# Fitting a nanobody to a helical surface of a Luteibacter protein

How can a few loops cover a surface that mixes oily side chains with charges of both signs? Burying nonpolar groups is favorable, but stripping water from a charge is costly unless a partner takes its place. This is the problem posed by a helical site on a tetratricopeptide repeat-containing protein from an unclassified Luteibacter.

Target sequence: MSTEPFVIDALRAISHDTIALVRLFEAGNYEDAAHCARRIVTLAHDARLMRVWSAAIVVQTTLARDDRAMPHPVDAGVVGLVEEVERASAALDSDSPGDDGPSPLHRESDLHITSF

Starting nanobody (VHH): QVQLQESGGGLVAAGGSLRLSCAASGNIFFLVEMGWYRQAPGKERELVASIDPDGIPNYADSVKGRFTISRDNAKNTVYLAMASLKPEDTAVYYCAAATLRGRYYRNGGADGMEYWGQGTQVTVSS

The two are predicted to dock like this:
Amino acid sequence: MSTEPFVIDALRAISHDTIALVRLFEAGNYEDAAHCARRIVTLAHDARLMRVWSAAIVVQTTLARDDRAMPHPVDAGVVGLVEEVERASAALDSDSPGDDGPSPLHRESDLHITSF
Amino acid sequence: QVQLQESGGGLVAAGGSLRLSCAASGNIFFLVEMGWYRQAPGKERELVASIDPDGIPNYADSVKGRFTISRDNAKNTVYLAMASLKPEDTAVYYCAAATLRGRYYRNGGADGMEYWGQGTQVTVSS
């Protein structure tokens, strides 16, 4: 029932990279956004955050397309990734998800959130 | 949900200093921008200062050089150091925050900030 420190550190890094990805995507810098997506794929896989991992792969695949013509700056794949990272992060910051299952724990006092 | 709690307001003489604090709690991982707004009686709420995820501040022209915004990530707290206060700075000061979704998907409230504190009064006497 205790959250592994590795998962907490991974979610922090993923959150940082997700914020960077969205900002780069909004600026039209798809190459650097793809680098962020690749890092998120690795971090999520290693931390067993499989919903985040799956959503990050969708973003990575979407950003790899070279024939993309996008009339709007927000892609459904990017929205999906943000939603999954938010859901995983909420399990760490809230006592609402229920403590019955093996979920990330509330050891916020040991967590340094140094970037937003 | 994110909750914002301001403190540090009060009465101060012109030329004096105050430091406002805003502590954030809840689902804070995706707070991408935090800042301070103020509203004087009969006026619209206006941005005073904000700070982005990289720590880059933005200031209203009327406060540049007098106010400094900063953040303490270990405490999830944003500060507004106010110096050289003028009677024109008298207002209720509100802490505000935007999440990633509110900022970039425009689901947030006015000005893109979706969470607001209850406000703290700053009064600068002549």
């Amino acid at each position: 029932m205790s959250t592994e420190p590795f998962v907490i550190d991974a979610l922090r890094a993923i959150s940082h990279d997700t914020i960077a990805l969205v900002r780069l995507f909004e600026a039209g810098n798809y190459e650097d956004a793809a680098h962020c997506a690749r890092r998120i794929v690795t971090l999520a896989h290693d931390a067993r955050l499989m919903r985040v991992w799956s959503a990050a792969i969708v973003v990575q695949t979407t950003l790899a397309r070279d024939d993309r013509a996008m009339p709007h700056p927000v892609d459904a794949g990017v929205v999906g990734l943000v939603e999954e990272v938010e859901r995983a992060s909420a399990a760490l910051d809230s006592d609402s998800p229920g403590d019955d299952g093996p979920s990330p724990l509330h050891r916020e006092s040991d967590l340094h959130i140094t970037s937003f | 949900q994110v909750q914002l709690q301001e403190s540090g307001g009060g009465l101060v003489a012109a030329g004096g200093s105050l430091r406002l604090s805003c502590a954030a709690s809840g689902n804070i991982f995706f707070l991408v921008e935090m800042g301070w707004y103020r509203q004087a009686p009969g006026k619209e709420r206006e941005l005073v200062a904000s700070i982005d995820p990289d720590g880059i501040p933005n200031y209203a022209d009327s406060v540049k050089g007098r106010f400094t915004i900063s953040r303490d990530n270990a405490k999830n707290t944003v500060y507004l150091a106010m110096a050289s206060l003028k009677p024109e700075d008298t207002a209720v000061y509100y802490c505000a925050a935007a999440t990633l979704r509110g900022r970039y998907y425009r689901n947030g409230g006015a000005d893109g900030m979706e969470y607001w504190g209850q406000g703290t009064q700053v009064t600068v006497s002549s």

Numbering runs sequentially along each chain and follows no antibody scheme. Every substitution is in the binder, whose binding loops are CDR1, CDR2 and CDR3. All structures and outcomes here are computed predictions, untested by experiment.

## Round 1: P53->D

Binder P53, in CDR2, rests against target I19. What happens when it becomes an acid?

Result: The substitution is predicted to be helpful and is kept. D53 still touches I19 and forms a salt bridge with target R23, while binder D52 loses its own bridge to that arginine. Position 53 may be the better place from which to reach the charge.

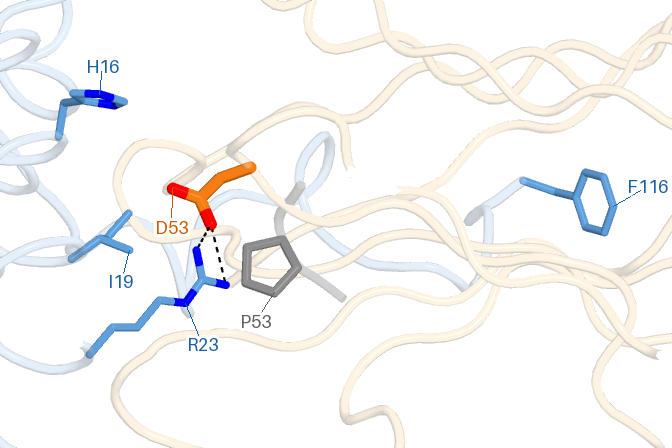
P53->D near target H16, I19 and R23, with the old side chain gray, the new one orange and target residues blue. Dashes in these pictures mark polar contacts in a single prediction; some don't hold up in repeat predictions, and the text doesn't count them.

## Round 2: G26->D/D52->E/D53->E/D54->S

In CDR1, G26 grazes target D93. In CDR2, D53 and D54 pair with target R23, D52 brushes it, and D53 also meets target I19. How does a different arrangement of acids fare?

Result: It ranks far worse and is dropped. The variant cannot be placed reliably on the target, so there are no new contacts to interpret. Lengthening two acids and removing another may upset the pairing with R23, but no single substitution can be blamed.

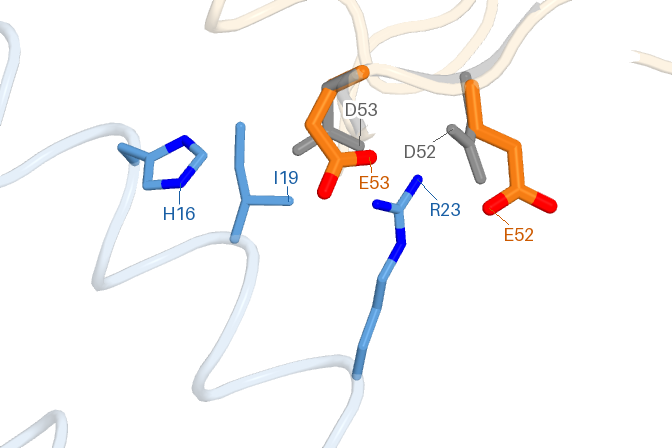
D53->E and D52->E near target H16, I19 and R23, with the variant laid onto the earlier design's pose.

## Round 3: F30->L

F30 in CDR1 lies against target S15, T18, I19, V82, V85 and E86. What does exchanging its ring for a branched chain do?

Result: Predicted binding is improved, and L30 is carried forward. Leucine keeps all of these neighbors except V82, and binder L100 now reaches target T18. The smaller hydrophobic group probably lets the surrounding loops settle more closely.

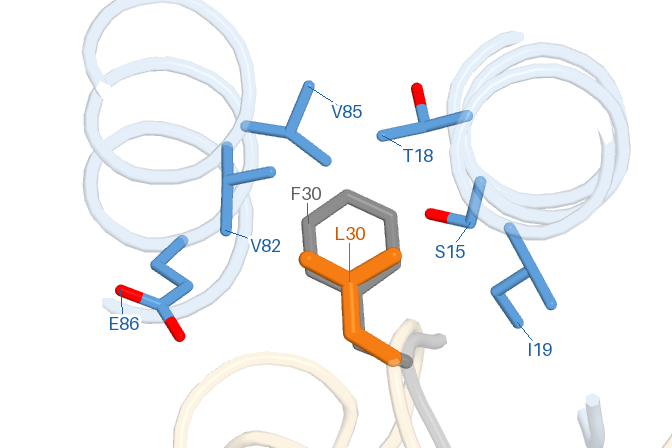
F30->L among target S15, T18, I19, V82, V85 and E86.

## Round 4: F29->L/D54->Q/Y104->V/Y105->R

F29 in CDR1 now touches target L11, R12, S89 and L92, and D54 in CDR2 pairs with target R23. In CDR3, Y104 sits on target V22 and E26, while Y105 has no lasting partner. What follows from replacing all four?

Result: The variant ranks better and becomes the best design so far. The binder shifts, with V104 against target V22, V79 and V82. Salt bridges link R105 to target E83 and the unchanged binder R103 to target E26. L29 touches only L11, Q54 leans on R23, and binder D53 leaves target I19. The new CDR3 packing and charge pairs plausibly outweigh the losses, though the credit belongs to the whole set.

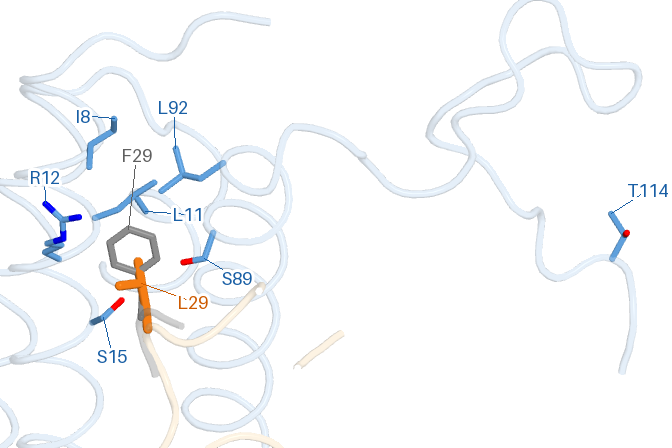
F29->L with nearby target residues including L11, R12, S89 and L92.

## Round 5: L30->H/D53->F/L100->G/R103->Y

Binder L30 contacts target S15, I19, V85 and E86, and L100 in CDR3 covers target T18, I19, V22 and V82. Binder D53 and R103 pair with target R23 and E26, respectively. How do three rings and a glycine compare?

Result: The set is predicted to be strongly deleterious and is discarded. No trustworthy bound arrangement emerges. Removing both leucines along with the paired charges probably takes away too much, although the individual costs cannot be separated.

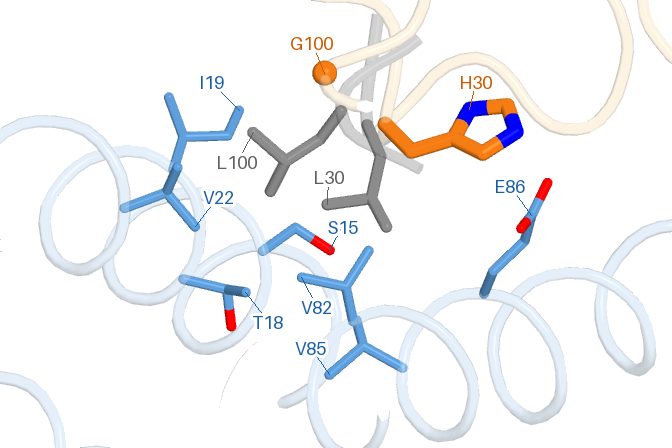
L30->H and L100->G near target T18, I19, V22, V82 and V85, with the variant laid onto the earlier design's pose.

## Round 6: N27->T/L30->T/R101->Y/R103->V

N27 in CDR1 hydrogen-bonds to the backbone of target E86 and touches target S89 and A90. L30 sits against target S15, I19, V85 and E86. In CDR3, R101 and R103 pair with target E86 and E26, respectively. What is the effect of changing both loops together?

Result: Predicted binding is greatly reduced, so the set is rejected. In a shifted pose, T27 only skims target S89 and D93, while T30 touches I19 and makes a backbone hydrogen bond with S15. Y101 lies on target V82, E83 and E86, V103 finds no stable partner, and binder R105 loses its bridge to E83. The loss of CDR3 charge pairing is a likely contributor.

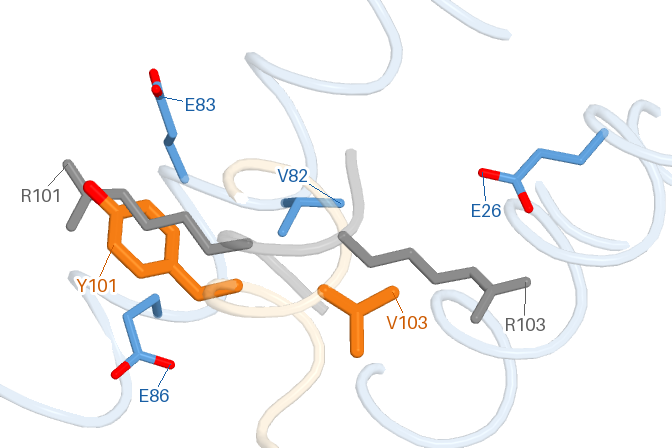
R101->Y and R103->V with target E26, V82, E83 and E86.

## Round 7: L29->V

L29 in CDR1 touches target L11. Does shortening it matter?

Result: Valine ranks worse, and leucine stays. V29 meets target S89 instead of L11, which suggests that reaching L11 is useful. Binder N27 gains a hydrogen bond to S89 and binder L30 reaches target V82, but these gains apparently do not compensate.

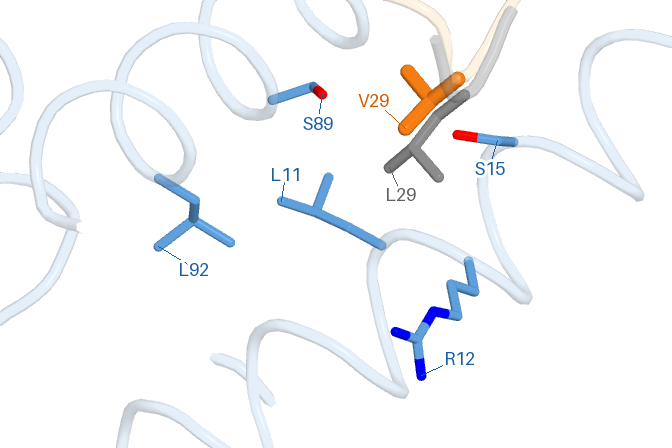
L29->V near target L11, R12, S15, S89 and L92.

## Round 8: D52->G/R101->M/R105->P/G108->M

In the best design so far, D52 again pairs with target R23. Binder R101 and R105 pair with target E86 and E83, respectively, and G108 in CDR3 grazes target E26. How do uncharged replacements perform?

Result: Together they are predicted to be harmful and are not kept. M101 rests on target V82, E83 and E86, but G52, P105 and M108 make no lasting contact, and binder R103 loses its bridge to E26. Nonpolar packing seems a poor exchange for the salt bridges, and proline may also reshape the loop.

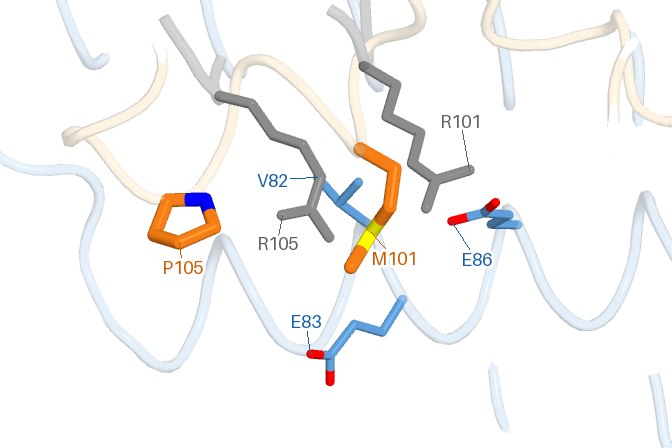
R101->M and R105->P beside target V82, E83 and E86.

## Round 9: G108->P/E114->D

In CDR3, G108 only brushes target E26, and E114 has no regular contact with the target. What do a proline and a shorter acid bring?

Result: The pair is predicted to be beneficial, and both are retained. Neither new residue holds a contact with the target, although binder N27 gains a hydrogen bond to target S89. Proline might steady the loop, but direct contacts do not explain the gain, and either substitution could be responsible.

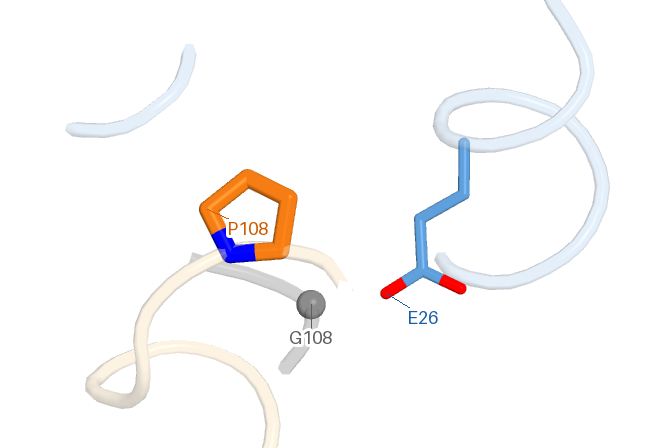
G108->P with target E26.

## Round 10: L31->I

L31 in CDR1 lies just within reach of target I19. What happens when its branch point moves?

Result: Predicted binding is essentially unchanged, and L31 remains. Isoleucine touches I19 just as lightly, consistent with a peripheral position. Binder N27 loses its hydrogen bond to target S89 at no evident cost.

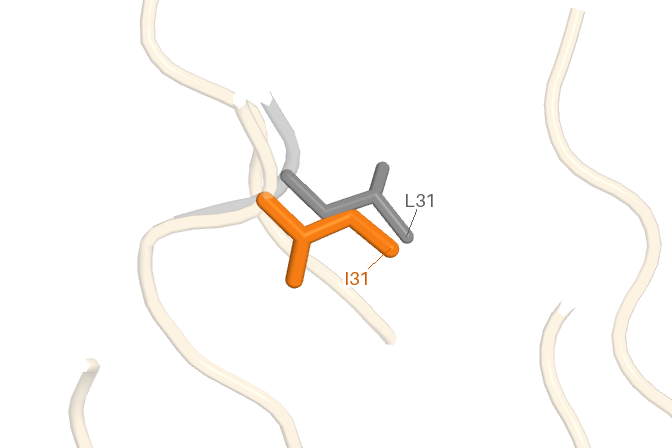
L31->I, with no target residue close enough to be drawn.

## Round 11: L30->N

Binder L30 sits against target S15, I19, V85 and E86. How does a polar side chain of similar size compare?

Result: Asparagine ranks worse and is set aside. The binder moves, and N30 touches E86 and hydrogen-bonds to target S89, leaving I19 and V85. Binder N27 loses its hydrogen bonds to E86 and S89 and its contact with target A90. This single change suggests that a hydrophobic residue at 30 helps hold CDR1 in place.

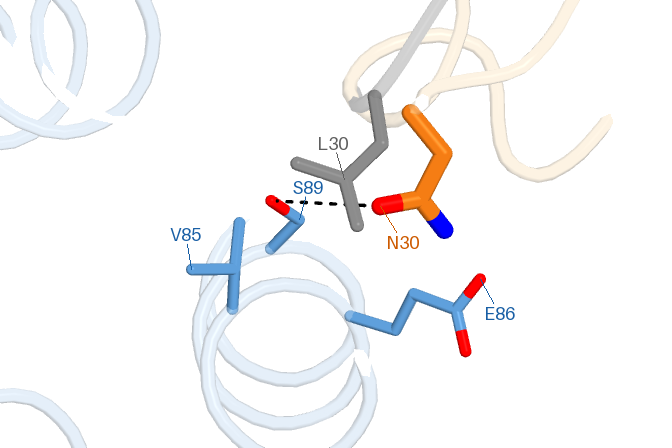
L30->N near target V85, E86 and S89, with the old binder laid onto the new pose.

## Round 12: L30->G/R101->D

L30 contacts target S15, I19, V85 and E86, while R101 now lies along target E83 and E86, pairing with E83. What comes of removing one side chain and reversing the other's charge?

Result: The combination is predicted to be very harmful and is dropped. The pose changes, leaving G30 skimming target S89 and D93, and D101 touching target V82 with a backbone hydrogen bond to E86. Binder I28 and L29 gain backbone hydrogen bonds to D93, but L29 trades target L11 for I8, and binder N27 loses its bonds to E86 and S89. Lost hydrophobic packing and an acid placed near glutamates probably both contribute.

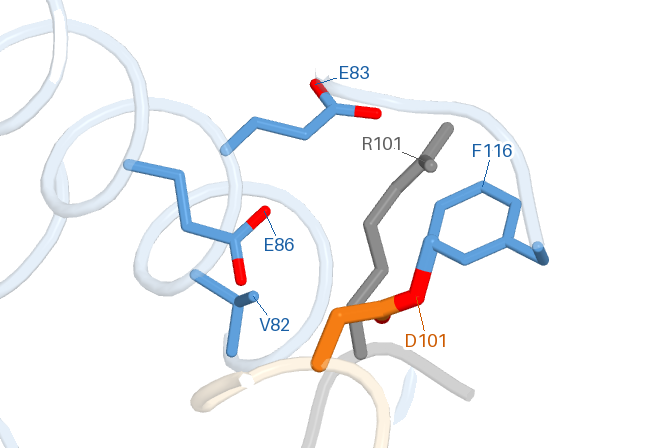
R101->D near target V82, E83 and E86.

## Round 13: N27->Y

Binder N27 hydrogen-bonds to target S89 and the E86 backbone, touches target A90, and has a backbone hydrogen bond with target D93. What does an aromatic ring do here?

Result: Predicted binding is reduced, so N27 stays. Y27 rests on A90 and D93 in a shifted pose without those hydrogen bonds, and binder L29 loses contact with S89. The compact amide seems to fit this spot better than a bulky ring.

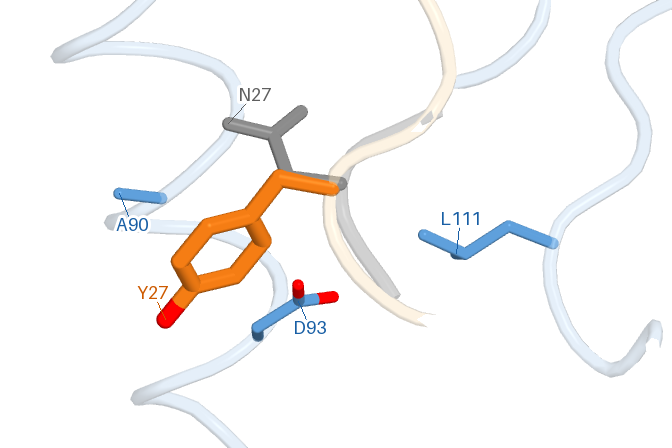
N27->Y near target A90 and D93, with the old binder laid onto the new pose.

## Round 14: P57->T

P57 in CDR2 makes no lasting contact with the target. Does a more flexible residue change anything?

Result: The substitution is predicted to be neutral and is not adopted. T57 also stays off the target, which may explain the tolerance. Binder D52 gains a salt bridge to target R23, while binder N27 loses its hydrogen bond to target S89.

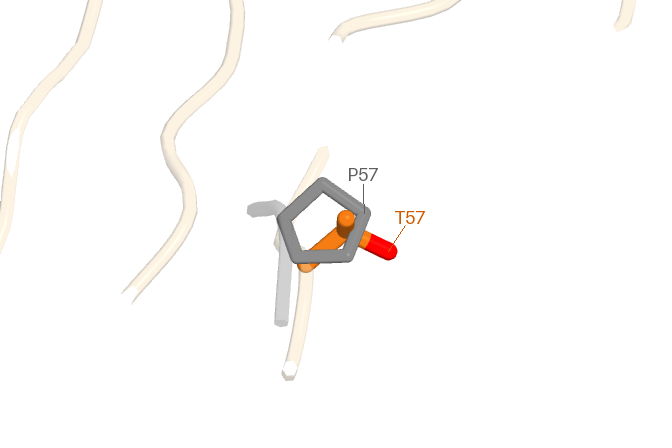
P57->T, with no target residue near enough to show.

## Round 15: N107->P

N107 in CDR3 has no stable partner on the target. What if proline restricts its backbone?

Result: Proline is predicted to be harmless but offers no clear gain, so N107 remains. P107 likewise finds no partner, and the hydrogen bond from binder N27 to target S89 again disappears without apparent penalty.

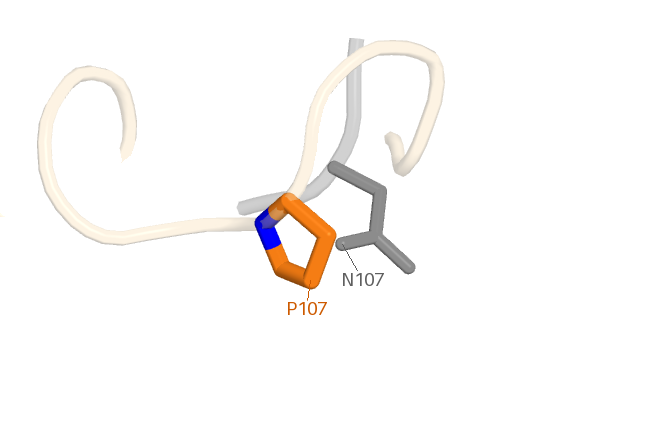
N107->P, with no target residue within drawing distance.

## The final design

The best design overall comes from round 9 and carries F29->L/F30->L/P53->D/D54->Q/Y104->V/Y105->R/G108->P/E114->D. It ranks far better than the start, and its interface is predicted with confidence.

Final sequence: QVQLQESGGGLVAAGGSLRLSCAASGNILLLVEMGWYRQAPGKERELVASIDDQGIPNYADSVKGRFTISRDNAKNTVYLAMASLKPEDTAVYYCAAATLRGRVRRNPGADGMDYWGQGTQVTVSS

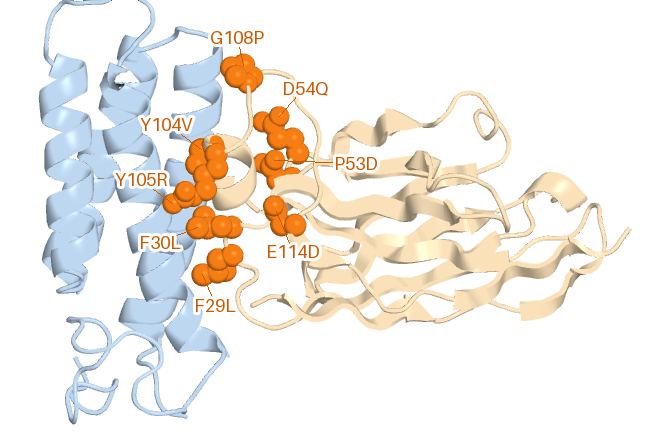
The final complex, with the target pale blue, the binder pale orange and the side chains that differ from the start as orange spheres.

## What this target wants from a binder

The predictions favor an aliphatic center. Binder L30, V32, L100 and V104 together cover target I19, V22, V79, V82 and V85. The evidence is clearest at position 30, where leucine outranks both phenylalanine and asparagine. Nearby, leucine is favored over valine at 29, facing target L11, and the hydrogen-bonding asparagine over tyrosine at 27.

Around this center, the predictions favor complementary charges: aspartate at binder position 53 for target R23, arginines at 101 and 105 for the acidic patch at target E83 and E86, and arginine at 103 for target E26. Support for the arginines comes only from combined substitutions.

The changes to avoid are a polar or tiny residue at 30, a shorter one at 29, a bulky ring at 27, and combinations that strip or reverse the paired charges. Peripheral binder positions 31, 57 and 107 tolerate the substitutions tried, with no predicted benefit.